User: How does a small protein satisfy the backbone hydrogen bonds of an open strand edge while also covering the greasy side chains and polar rim beside it? That is the problem posed by a DUF370 domain-containing protein from Bacillota.

Target sequence: MFLHIGDDVVVPTRDVIMILDLRTAGEGVATREFMEISRDEGYLTKVGEGEPKALVLTGERGYLTPISSLTLAGRSKSLLAG

Starting minibinder: MKLRILRLKPHGYLLFPSDEKPPEKVEPPLKFNGDLAVPLFREVFAKAGIDAEVYREGDIIYIRFKKEVEQ

Structure prediction before any mutation:
Amino acid sequence: MFLHIGDDVVVPTRDVIMILDLRTAGEGVATREFMEISRDEGYLTKVGEGEPKALVLTGERGYLTPISSLTLAGRSKSLLAG
Amino acid sequence: MKLRILRLKPHGYLLFPSDEKPPEKVEPPLKFNGDLAVPLFREVFAKAGIDAEVYREGDIIYIRFKKEVEQ
């Protein structure tokens, strides 16, 4: 099962560790430090155009997507339900 | 393996296998910046009101969800 996270980018749902709402969680000091360093090291991939709304964290990288965390979580449930 | 979605209101969602016994393992393993991810998990849980211990052993991040005395 795959989660669509913008453009033509999909990730296997089982590879997803966490989906963060950047508007709220992105205000946290620890969250910002993780993201800044991960970005500088090349572990973050921006997907699509516009302001990212969510971070999709996988085991090998993070994705910055304009699709909201709420929408992405709903897609994950929908894929399981068929 | 069944995917479990934990709501971290309002900050996001944690996805992990349906392992119902603590400590939970972060899966798949995070292969980068795990030492920075531990404080991130702690911060997100604290903001969501979830009482949890987060620690790292090697490449594996563990989460022990604690029960507060609410009785």

Model: The binder pairs its second strand with that edge and lays a loop and helix over the neighboring hydrophobic patch. All structures and effects on binding here are computed predictions, not measurements.

User: Binder loop residue Asn33 touches target Phe34 and hydrogen-bonds to target Ser38 and Glu41. What does Asn33Ile do?

Model: It is expected to hurt badly. Isoleucine reaches target Ile37 but forms neither hydrogen bond, suggesting that this rim needs a polar partner.

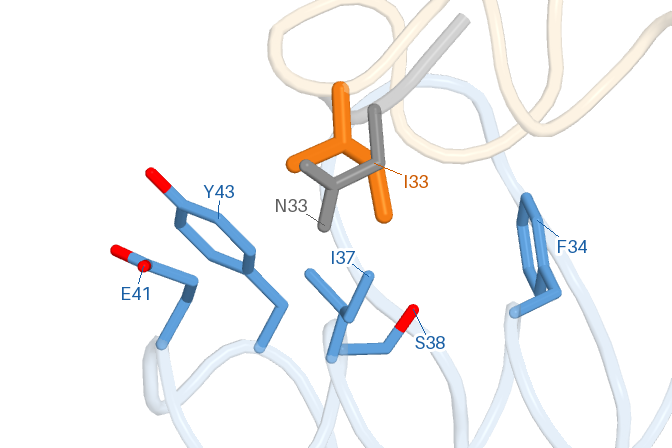
Asn33Ile near target Phe34, Ser38 and Glu41, with the old side chain gray, the new one orange and target residues blue. The close-ups each come from a single predicted structure, whose polar contacts are dashed; some don't hold up in repeat predictions, and the text doesn't count them.

User: Leu40, on the binder's helix, sits against target Met18, Leu20, Thr31 and Phe34. What about Leu40Arg?

Model: This swap is expected to hurt severely. The mutant has no reliably predicted placement, plausibly because the hydrophobic patch cannot accommodate a buried charge.

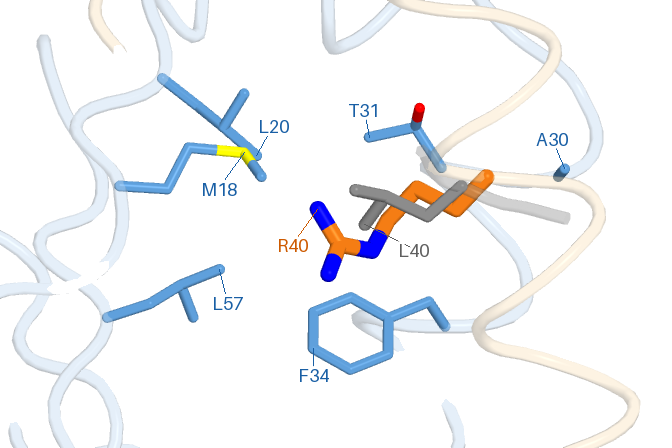
Leu40Arg among target Met18, Leu20, Thr31 and Phe34.

User: Consider Ile5Glu + His11Tyr + Lys31Thr + Lys47Asn. Ile5 touches target Lys77, His11 hydrogen-bonds to target Thr24, Lys31 pairs with target Glu60, and Lys47 grazes target Glu27.

Model: Little change is expected, so the starting design remains the current lead. Glu5 gains a salt bridge to target Lys77, while Thr31 loses the one to target Glu60. Tyr11 loses the hydrogen bond to target Thr24, and Asn47 makes no lasting contact. Gains and losses may cancel.

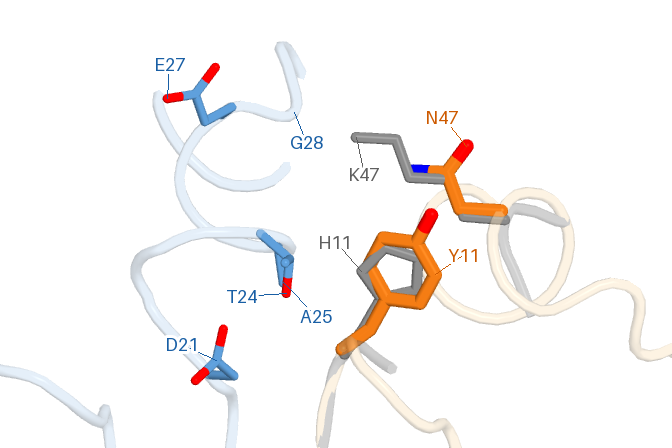
His11Tyr and Lys47Asn with target Asp21, Thr24, Ala25 and Glu27.

User: Leu14, in the binder's pairing strand, meets target Ile17 and Met18. And Leu14Trp?

Model: Predicted binding holds level, and the swap is not kept. Tryptophan retains both contacts and hydrogen-bonds to the backbone of target Ile17, so bulk seems tolerated but unrewarded.

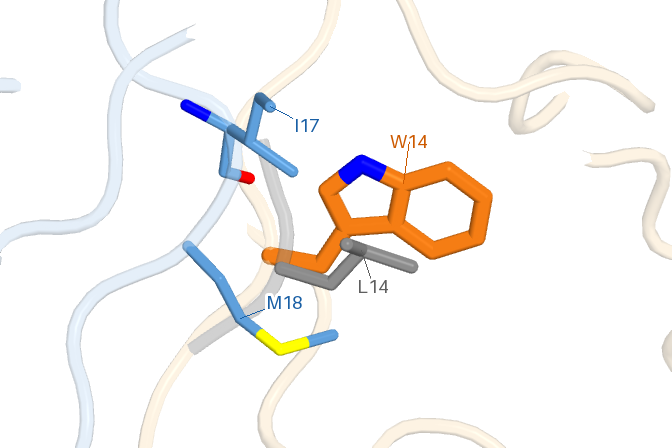
Leu14Trp beside target Ile17 and Met18.

User: What about His11Tyr + Leu15Phe + Pro28Val + Asn33His? Leu15 touches target Val16 and Ile19, Pro28 touches target Asp15 and Ile17, and His11 and Asn33 make the hydrogen bonds described earlier.

Model: Together they are expected to help, and this mutant becomes the current lead. Phe15 adds contact with target Ile17 and Ser76. His33 keeps the bond to target Glu41 while reaching target Ile37 and Tyr43. Tyr11 stays against target Thr24 and Ala25, and Val28 against target Ile17. Broader coverage that preserves a polar partner may explain the gain, though no single swap can take credit.

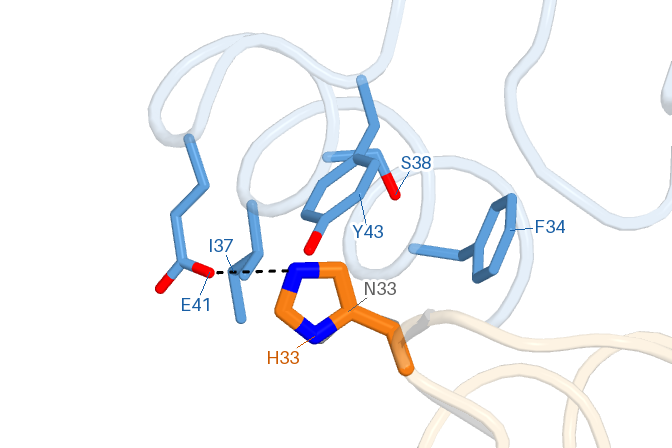
Asn33His with target Phe34, Ile37, Glu41 and Tyr43.

User: Lys2, in the binder's first strand, has no persistent target contact. Does Lys2Arg matter?

Model: It is expected to be neutral and is left out. Arginine preserves the charge and also stays off the target.

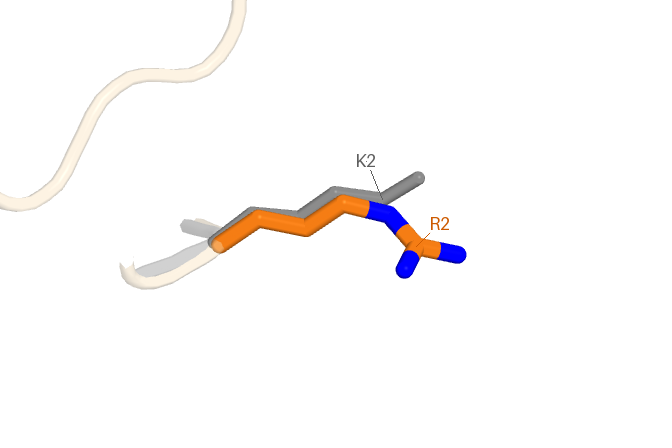
Lys2Arg, with no target residue near enough to draw.

User: Binder helix residue Glu43 hydrogen-bonds to the backbone of target Val29, Ala30 and Thr31. How does Glu43Asp fare?

Model: No real difference is expected, and Glu43 stays. The shorter aspartate loses those bonds and only brushes target Gly28, so they appear dispensable, at least while the charge remains.

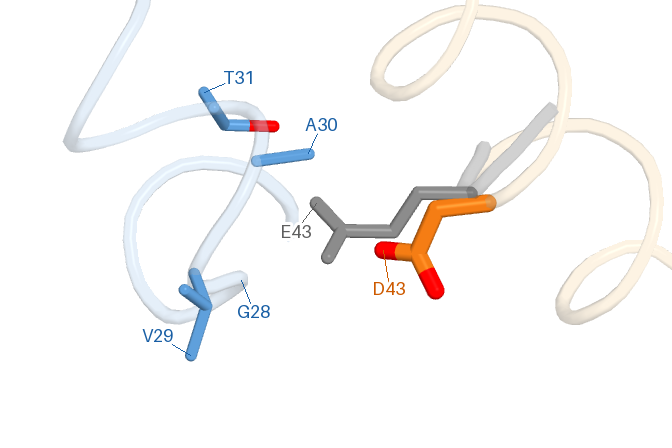
Glu43Asp beside target Gly28, Val29, Ala30 and Thr31.

User: Take Leu14Ala + Phe15Val + Val28Ala + Lys31Gly. Leu14 now only skims the target, Phe15 and Val28 lie against its edge strand, and Lys31 pairs with its Glu60.

Model: The combination is expected to hurt. Val15 keeps its backbone pairing but loses packing against target Ile17, Ile19 and Ser76, and Gly31 loses the salt bridge. The alanines change contacts little. Since a neutral mutant also lacks that bridge, the smaller residue at 15 is a plausible, unproven cause.

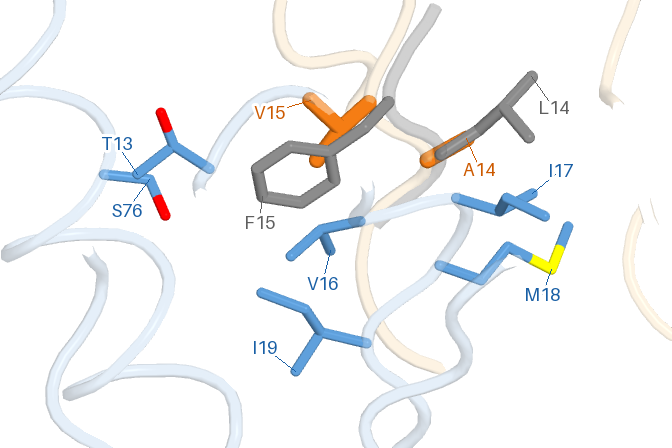
Phe15Val and Leu14Ala with target Val16, Ile17, Met18, Ile19 and Ser76.

User: Binder Pro17, in the pairing strand, makes no regular target contact. What of Pro17Glu?

Model: This swap is expected to help and joins the current lead. Glutamate only grazes target Arg14. Charge attraction or a less constrained strand might contribute, but the contacts do not settle it.

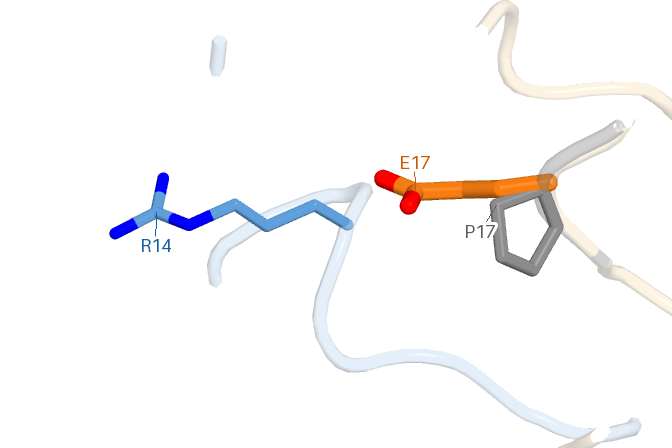
Pro17Glu near target Arg14.

User: And Gly12Ile + Phe15Trp + Pro29Leu + Phe32Ala? Gly12 and Pro29 skim the target, Phe15 covers its edge strand, and the loop's Phe32 nestles among target Phe34, Tyr43, Leu57 and Gly59 through Arg61.

Model: They are expected to hurt greatly. Ala32 retains only target Tyr43, Ile12 and Trp15 have no stable contacts, and Leu29 stays marginal. Losing both aromatic anchors is a likely reason, although the swaps cannot be separated.

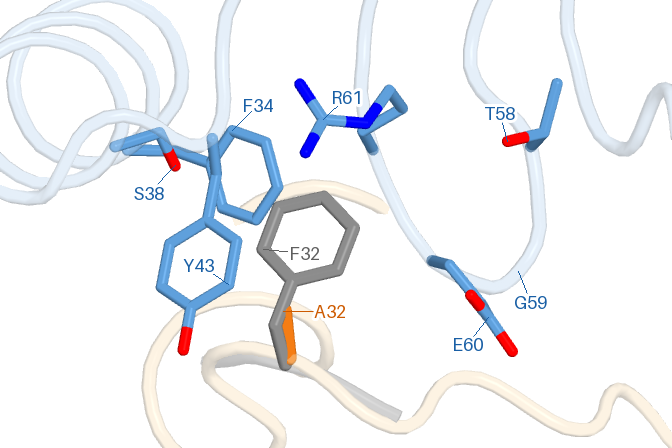
Phe32Ala with target Phe34, Tyr43, Gly59, Glu60 and Arg61.

User: What about Leu14Lys + Val28Phe + Lys31Asn + Glu43Asn? Leu14 and Val28 lie by target Ile17, Lys31 pairs with target Glu60, and Glu43 bonds to the target's backbone.

Model: This mutant is expected to hurt badly. Lys14 brings charge against target Ile17 and Met18, and Phe28 adds bulk at the same isoleucine. Asn31 trades the salt bridge for a hydrogen bond, and Asn43 loses its bonds. Glu43Asp loses those harmlessly, so altered charge or crowding seems the likelier cause.

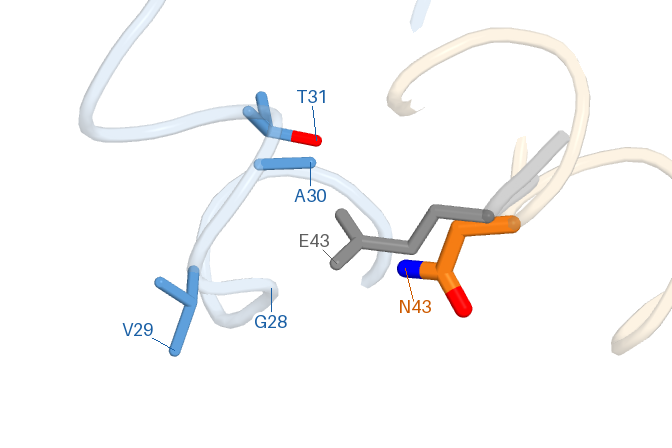
Glu43Asn beside target Gly28, Val29, Ala30 and Thr31.

User: Binder loop residue Pro10 hydrogen-bonds through its backbone to target Thr24. What does Pro10Ala do?

Model: It is expected to help, and the current lead takes it on. The bond persists, and binder Tyr13 gains contact with target Leu70. A more flexible loop may let the adjoining strand settle.

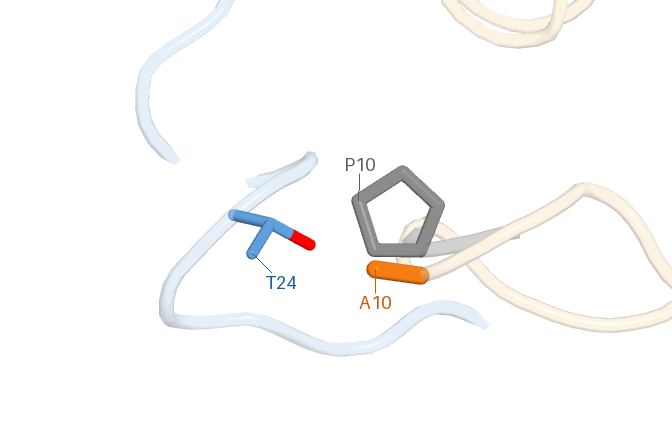
Pro10Ala beside target Thr24.

User: Its neighbor Lys9 has no consistent target contact. How about Lys9Glu?

Model: Binding is expected to stay about the same, so Lys9 remains. Glutamate finds no partner either, which probably explains the indifference to charge.

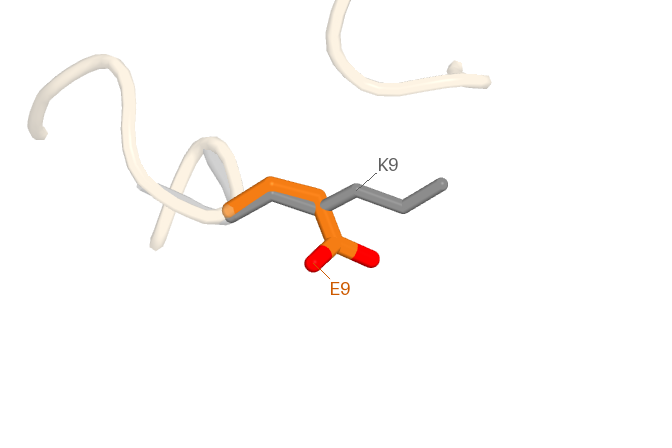
Lys9Glu, with no target residue close enough to show.

User: Consider Phe15Ile + Phe32Asn + Leu36Met + Leu40Val. Both phenylalanines sit as before, while the helix's Leu36 and Leu40 flank target Phe34.

Model: This set is expected to hurt severely. Ile15 loses target Ser76, Asn32 loses target Phe34 and Leu57 despite new bonds to the target's backbone, and Val40 loses target Leu20 and Thr31. Met36 still meets target Phe34 and Ile37. Thinner hydrophobic coverage overall is the probable cause.

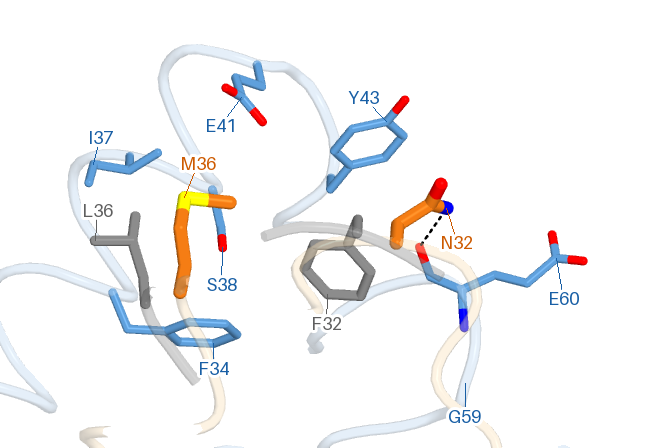
Phe32Asn and Leu36Met with target Phe34, Ile37, Tyr43, Gly59 and Glu60.

User: Binder helix residue Phe41 touches target Ile17 and Met18. What happens with Phe41Ile?

Model: The expected effect is neutral, and Phe41 is retained. Isoleucine still meets target Met18, as binder Leu14 now does, so an aromatic ring appears optional.

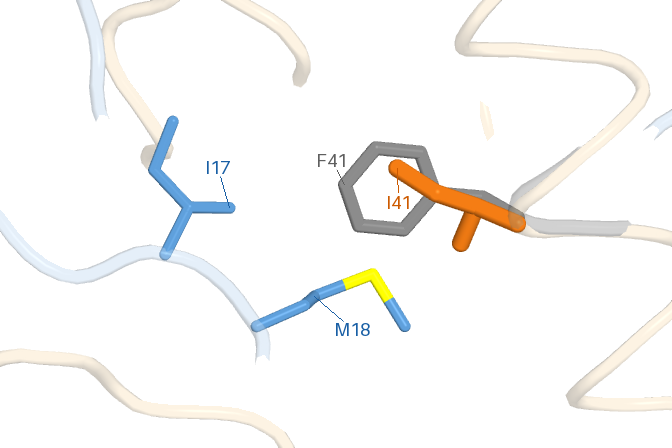
Phe41Ile beside target Ile17 and Met18.

User: Ile5, in the binder's first strand, rests on target helix residues Ser76, Lys77 and Leu80. And Ile5His?

Model: That swap is expected to hurt. Histidine makes only glancing contact with target Lys77 and Leu80. It probably sacrifices packing without the compensating salt bridge that glutamate makes in the earlier combination.

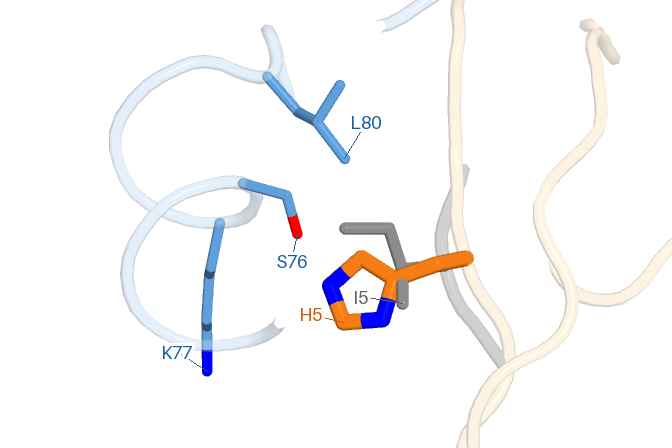
Ile5His with target Ser76, Lys77 and Leu80.

User: Back at binder Phe41, against target Ile17 and Met18, what does Phe41Asp do?

Model: It is expected to hurt greatly. Aspartate scarcely reaches target Met18, and binder Leu30 loses target Ile17, Leu57 and Gly59. Since isoleucine is tolerated, a charge in this greasy cluster is the likely problem.

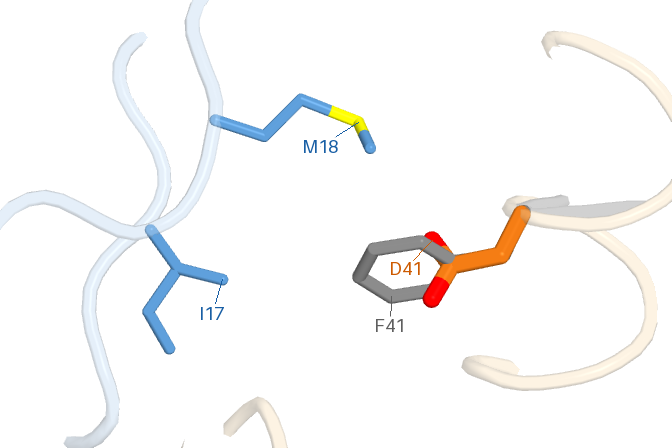
Phe41Asp beside target Ile17 and Met18.

User: Which design comes out best overall?

Model: The one carrying Pro10Ala + His11Tyr + Leu15Phe + Pro17Glu + Pro28Val + Asn33His, which is predicted to bind far better than the start.

Its sequence: MKLRILRLKAYGYLFFESDEKPPEKVEVPLKFHGDLAVPLFREVFAKAGIDAEVYREGDIIYIRFKKEVEQ

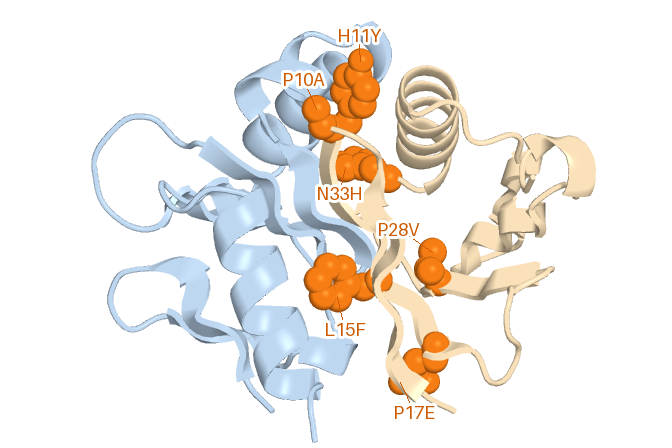
The final complex, with the target pale blue, the binder pale orange and side chains that differ from the start as orange spheres.

User: What does this target want from a binder?

Model: The predictions favor backbone pairing from binder positions 11, 13 and 15 to target Asp21, Ile19 and Ile17, surrounded by hydrophobic side chains. Single swaps support binder Ile5, Leu40 and a nonpolar residue at 41, while support for Phe15 and Phe32 comes only from combined swaps. At the rim, they favor a hydrogen-bonding residue at binder position 33 facing target Glu41, with alanine at binder position 10 and glutamate at 17 replacing prolines.

They disfavor charge at binder positions 40 and 41, a purely greasy residue at 33, histidine at 5, and combinations that shrink the aromatic anchors.